A proline in a loop was the landmark of this site on a YutD family protein from the Terrabacteria group: both helices of a 77-residue minibinder met over its ring. The structures and outcomes described here came from a structural model and, though plausible, remain unverified predictions.

Target sequence: MIIVNGKVFELVKEYREAFNEQVFREKYTEALDKYDVIVGDISSNILRLKGFTTKDPTSPNYVKNIPDYINESCNYNCPYFILKRVKNNE

Starting binder: SLIEKMKRSFLEDMRDDLILTVQDFREMVQQAKADPENAEEHIRNMEKFLRGFLKTQKKHIERFQKLLAEAEAAENQ

In silico complex, binder last:
Amino acid sequence: MIIVNGKVFELVKEYREAFNEQVFREKYTEALDKYDVIVGDISSNILRLKGFTTKDPTSPNYVKNIPDYINESCNYNCPYFILKRVKNNE
Amino acid sequence: SLIEKMKRSFLEDMRDDLILTVQDFREMVQQAKADPENAEEHIRNMEKFLRGFLKTQKKHIERFQKLLAEAEAAENQ
């Protein structure tokens, strides 16, 4: 469970130990606040973050596009992770 | 309207992706400056990074154009 900018995320996928909580916190920006899924990948020795949504099928950032994004971002065996926002106040 | 919300959301996503990419690229520039012995390798990595970003943005735009066309068609039914 990861808490950032008042939001709670759960690590739901990690490939090749891609997730480092400190690095994620350093790269997190408010531009990601509107997304409920975050994909991170390690390309060229830097972490990239990209936001996706489960709630709007009309969005180009709809979660169905995650596999294509990963394939474009990762060459063979590139590390990546996926975080999903956890609902508060249930 | 739904179409106007889609256009605004798309533009905001594009703006945010660009901001993040510039920040990442600035980090790569600093890495290259800190390691001048391997500067040519760092420059090649930076070129690959930008090429990957442009490819991703092109697909993002193409997906949006398709989604927009579908939404406009549905509105006419």

Each variant was compared with the reference, the best design up to that point. All substitutions were in the binder.

The first variant changed M to Y at position 6, in the first helix, where methionine rested against target T58. It ranked level with the reference. Tyrosine only grazed T58, suggesting that this contact mattered little.

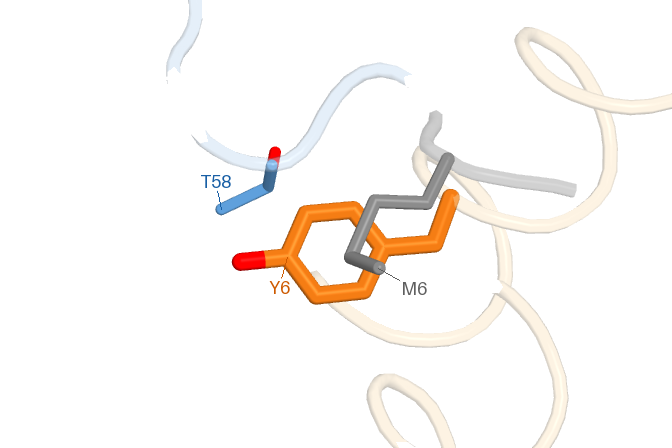
M to Y at position 6 beside target T58, with the old side chain gray, the new one orange and target residues blue. These views use one predicted model apiece and draw its polar contacts as dashes; some don't hold up in repeat predictions, and the text doesn't count them.

In the second helix, L to T at position 67 replaced another neighbor of target T58. The ranking did not move. Threonine kept the contact, so a large hydrophobic side chain seemed unnecessary.

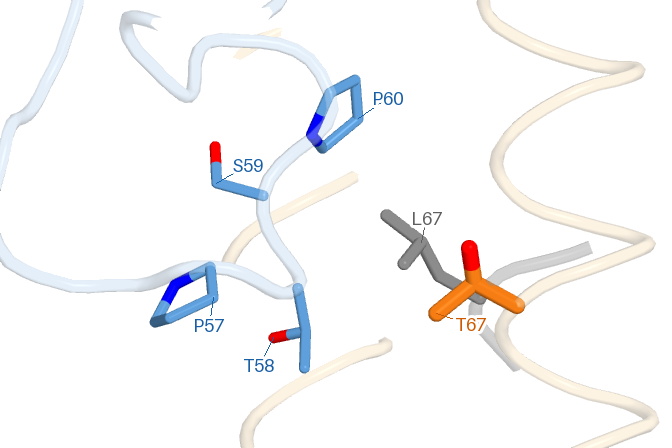
L to T at position 67, with target P57, T58, S59 and P60.

M to T at position 6 shortened the methionine lying against target T58. This variant tied with the reference. Threonine had no lasting target contact, again suggesting a dispensable position, while binder K55 reached target E72.

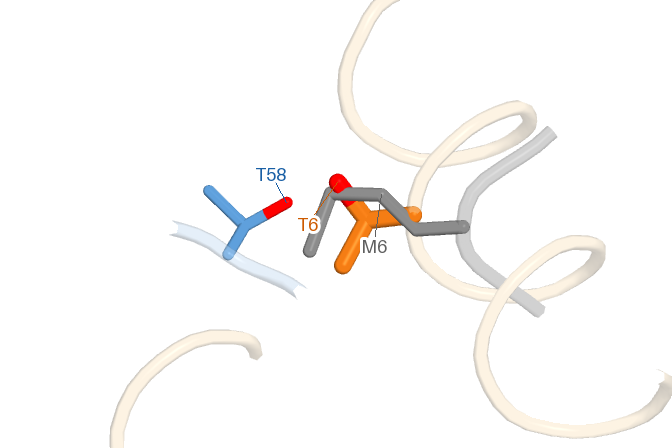
M to T at position 6, with target T58.

G to Q at position 52 replaced a second-helix glycine that had no consistent contact with the target. The variant ranked higher and became the reference. Glutamine only brushed target E72, and binder D17 gained a hydrogen bond to target N61. Replacing a flexible glycine may have steadied the helix.

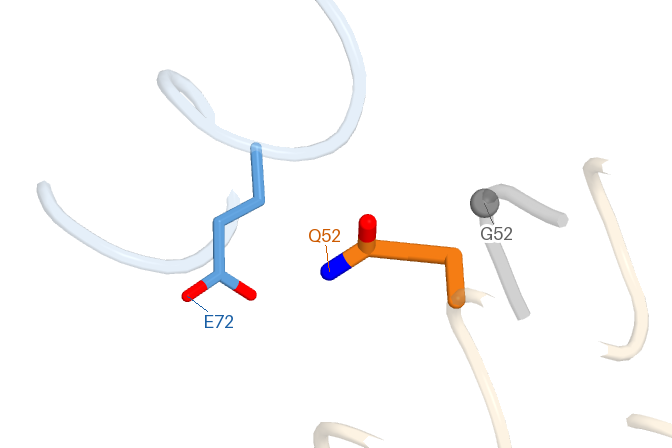
G to Q at position 52, with target E72.

One variant combined F to G at position 10, D to R at position 13 and E to L at position 27. Binder F10 had covered target P60. D13 had formed a salt bridge with target K34 and hydrogen bonds to Y35 and S59, while E27 had paired with target K27 and leaned on I46. The variant ranked far lower, and the model could not place it reliably on the target. Losing an aromatic ring and both acids may have been too much, but no single substitution could be blamed.

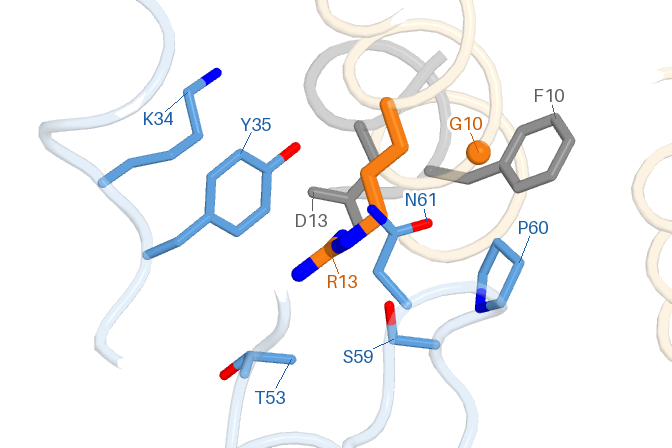
D to R at position 13 and F to G at position 10, with target K34, Y35, T53, S59, P60 and N61.

E to V at position 12, D to E at position 13 and R to Q at position 15 came together. All the old residues lay near target K34: E12 grazed it, D13 formed the salt bridge, and R15 brought a like charge close. The variant ranked about the same. Valine lay against K34, and glutamine stayed clear of the target. Glutamate lost the salt bridge but hydrogen-bonded to target S59 and the N61 backbone, so gains and losses may have canceled.

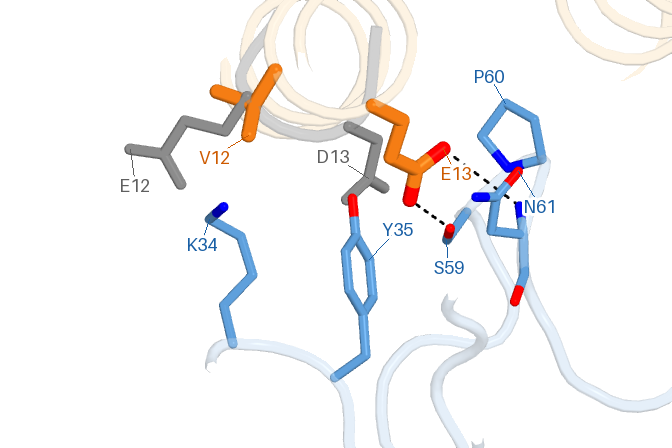
D to E at position 13 and E to V at position 12, with target K34, Y35, S59, P60 and N61.

E to F at position 27 replaced the glutamate that paired with target K27 and touched I46. It ranked lower. The ring lay against both residues, but the salt bridge was gone, as was the hydrogen bond from binder Q31 to the backbone of target N45. Nonpolar contact apparently could not replace the charge pair.

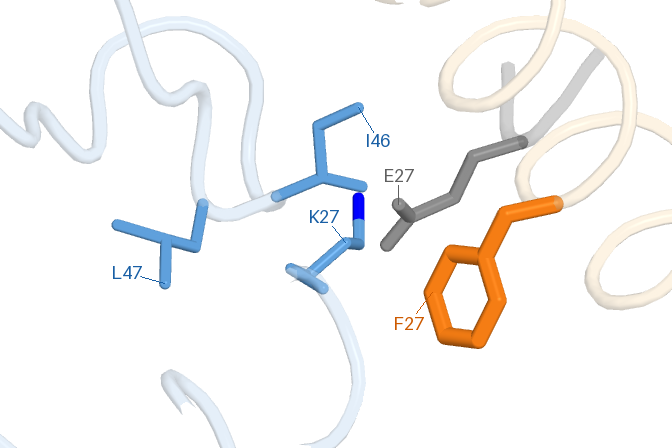
E to F at position 27, with target K27, I46 and L47.

D to N at position 16 altered a first-helix aspartate that touched target A31 and formed a salt bridge with K34. This variant ranked far higher and was carried forward. Asparagine lay against target A31 and Y35, hydrogen-bonding to the A31 backbone and to Y35. Binder S9 gained hydrogen bonds to target K34, and binder R15 no longer sat near that lysine. An amide can donate a hydrogen bond to a backbone carbonyl, which a charged aspartate cannot, and this probably suited the spot.

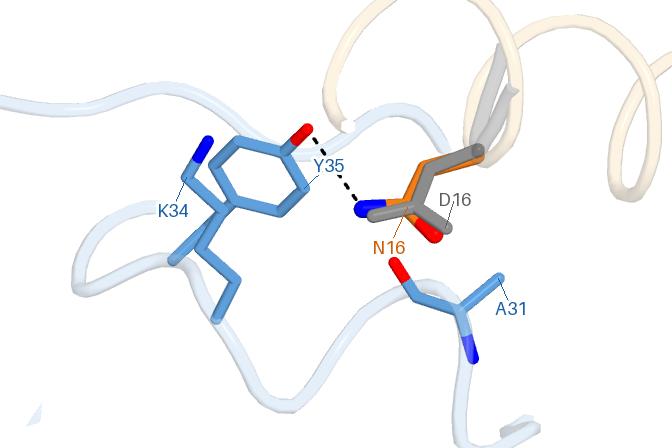
D to N at position 16, with target A31, K34 and Y35.

The next variant joined L to V at position 20, T to K at position 56 and R to L at position 63. Leucine had touched target A31 and L32, threonine had skimmed E72, and arginine had brushed P57 to S59 and N65. The rank was essentially unchanged. Valine kept only L32, and the new leucine met target P60. Lysine touched target Y69 and E72 and hydrogen-bonded to S73, but approached the positive R48. Binder D13 and D17 each lost a hydrogen bond, perhaps offsetting the gains.

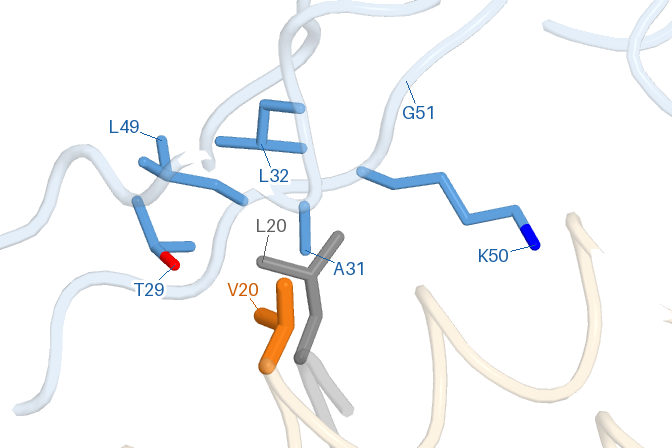
L to V at position 20, with target T29, A31, L32, L49, K50 and G51.

S to N at position 9 replaced the serine that hydrogen-bonded to target K34. It ranked alongside the reference. Asparagine made only glancing contact with target K34 and D56, so the serine's bonds appeared expendable.

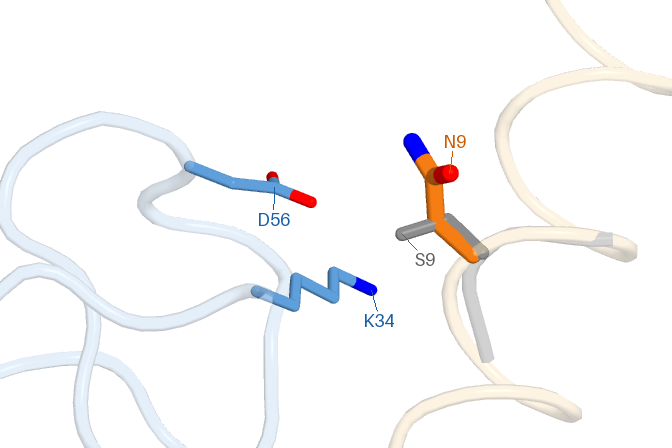
S to N at position 9, with target K34 and D56.

F to Y at position 10 added a hydroxyl to the ring covering target P60. The variant ranked lower. Tyrosine stayed on the proline, and binder H60 gained a hydrogen bond to target N61, but binder D13 and D17 lost theirs to target S59 and N61. The hydroxyl may have disturbed this polar network.

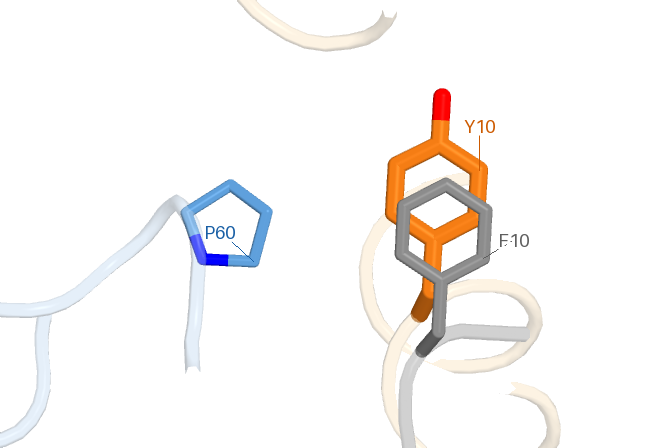
F to Y at position 10, with target P60.

Q to L at position 52 exchanged a glutamine that by then rested on target E72. The two designs ranked alike. Leucine lay against target S73 instead. Both residues favor helices, consistent with this position needing helix stability more than a particular contact.

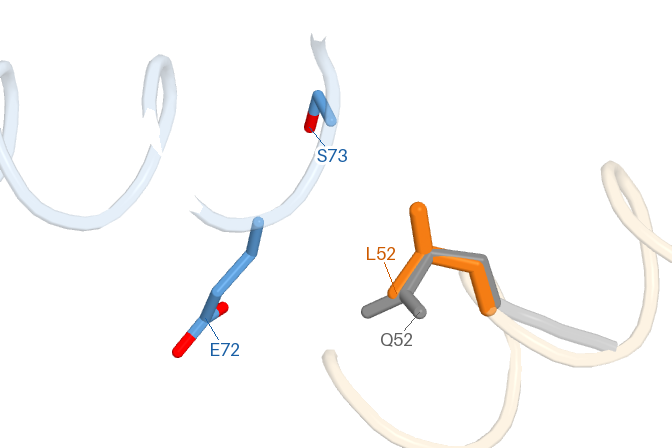
Q to L at position 52, with target E72 and S73.

D to A at position 13 trimmed the aspartate that paired with target K34, hydrogen-bonded to Y35 and S59, and touched P60 and N61. It ranked far lower. Alanine retained only the P60 contact, and binder S9 also let go of K34. The carboxylate had probably tied the two target loops to the binder.

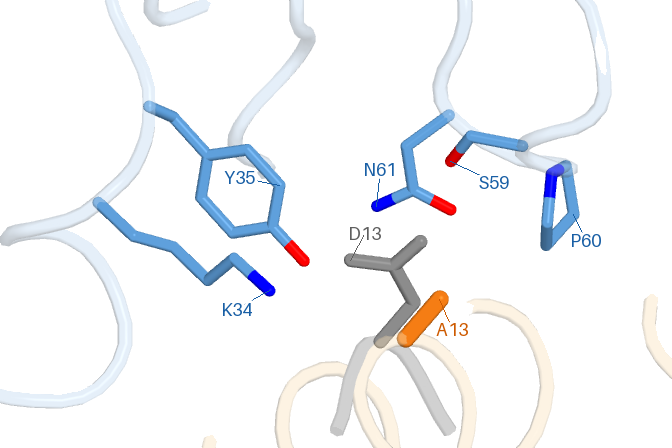
D to A at position 13, with target K34, Y35, S59, P60 and N61.

S to N at position 9 returned with F to Q at position 49 and T to M at position 56. Serine had hydrogen-bonded to target K34, phenylalanine had lain against R48, and threonine had skimmed E72. The combination ranked higher and became the reference. Glutamine stayed against target R48 and hydrogen-bonded to it and to S44, methionine settled on E72, and asparagine only grazed K34 and D56. Since the position 9 substitution had been neutral alone, the gain likely came from the second helix, though positions 49 and 56 could not be separated.

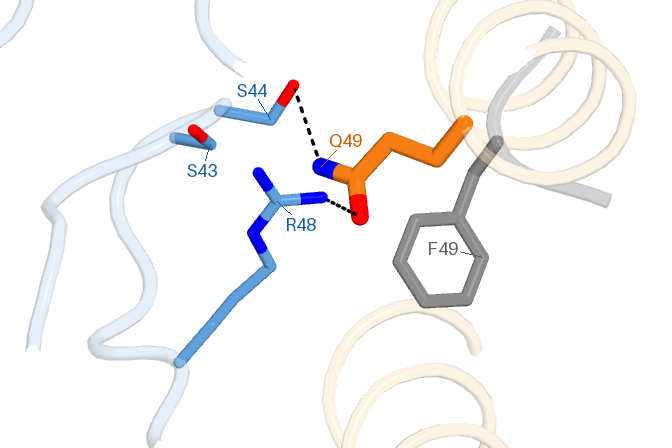
F to Q at position 49, with target S43, S44 and R48.

N to H at position 45 changed a second-helix residue touching target S44. The ranking held steady. Histidine kept that contact and seemed to add nothing.

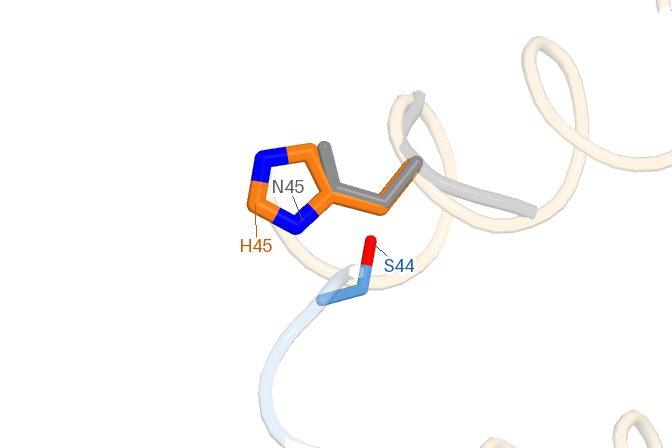
N to H at position 45, with target S44.

N to Q at position 45 lengthened the same neighbor of target S44. It too ranked level. Glutamine scarcely reached the serine, suggesting that little depended on this contact.

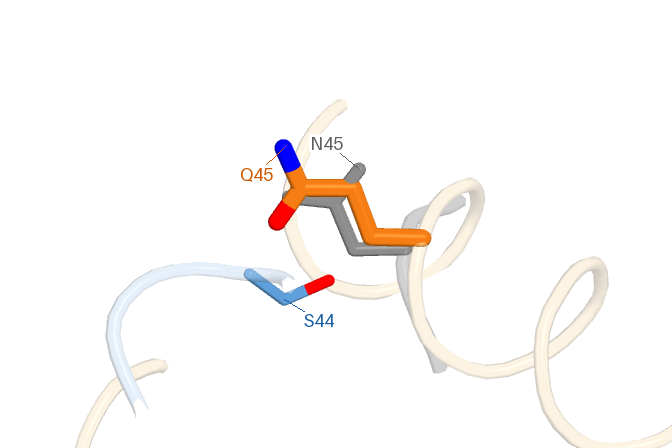
N to Q at position 45, with target S44.

Q to F at position 23 replaced a first-helix glutamine lying against target T29. The variant ranked lower. The ring still met T29, while contacts shifted elsewhere, including loss of the hydrogen bond from binder D17 to target N61. The bulkier residue may have nudged the binder, but the local contacts did not explain the drop.

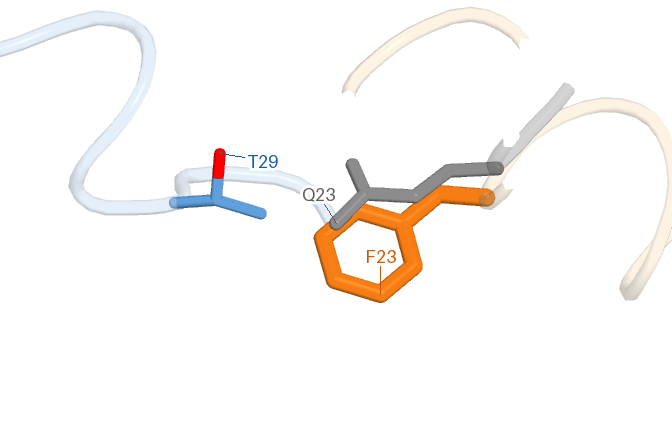
Q to F at position 23, with target T29.

Q to R at position 31 exchanged the glutamine that hydrogen-bonded to the backbone of target N45. It ranked neither higher nor lower. Arginine preserved the bond and also touched target I46, so either long donor seemed adequate.

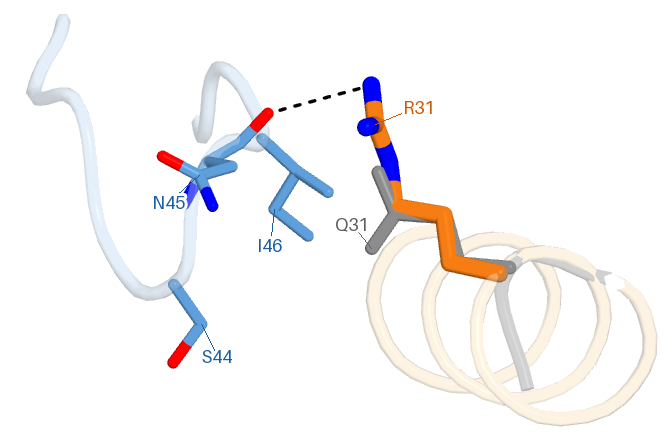
Q to R at position 31, with target S44, N45 and I46.

K to H at position 59 replaced the lysine in a salt bridge with target E72. The variant matched the reference in rank. Histidine made no stable target contact, and binder M56 shifted from target E72 to Y69. The salt bridge apparently contributed little.

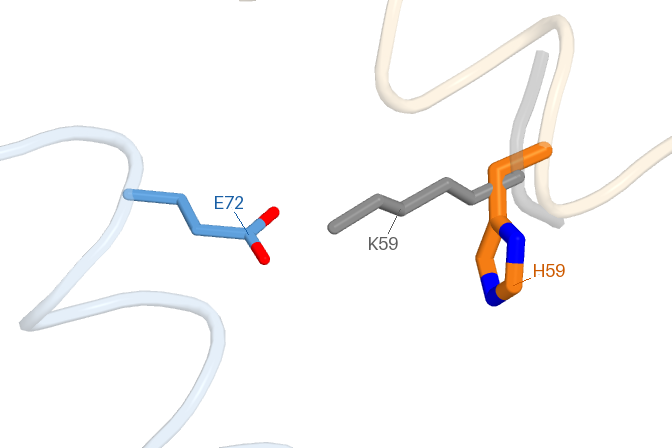
K to H at position 59, with target E72.

The best design carried N9, N16, Q49, Q52 and M56. It ranked far higher than the starting binder, and its interface was predicted with confidence.

Final binder: SLIEKMKRNFLEDMRNDLILTVQDFREMVQQAKADPENAEEHIRNMEKQLRQFLKMQKKHIERFQKLLAEAEAAENQ

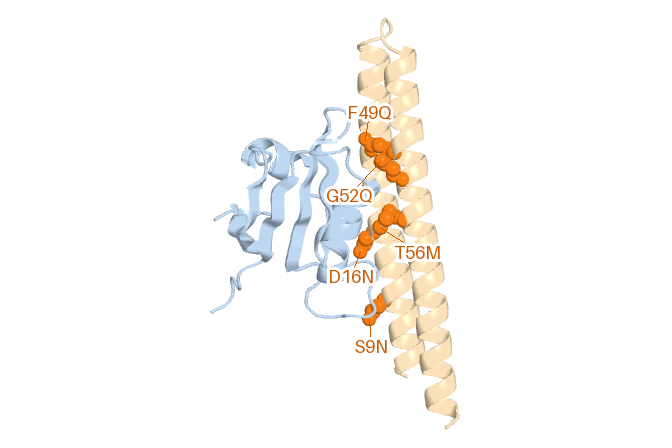
The final complex, with the target pale blue, the binder pale orange and side chains that differ from the start as orange spheres.

The predictions favored a first helix with specific polar partners for the target. Binder position 13 needed an acid among target K34, Y35 and S59, with glutamate tolerated in one combination. Position 16 strongly preferred asparagine to aspartate beside the target's A31 backbone and Y35. Phenylalanine at position 10 suited target P60, and glutamate at position 27 suited target K27. On the second helix, the predictions favored a helix-forming residue at 52 and, taken together, glutamine at 49 facing target S44 and R48 with methionine at 56 against E72. Binder positions 6, 9, 31, 45, 59 and 67 accepted the alternatives tried. The choices to avoid, by the same predictions, were alanine at 13, tyrosine at 10, phenylalanine at 23 or 27, and glycine at 52.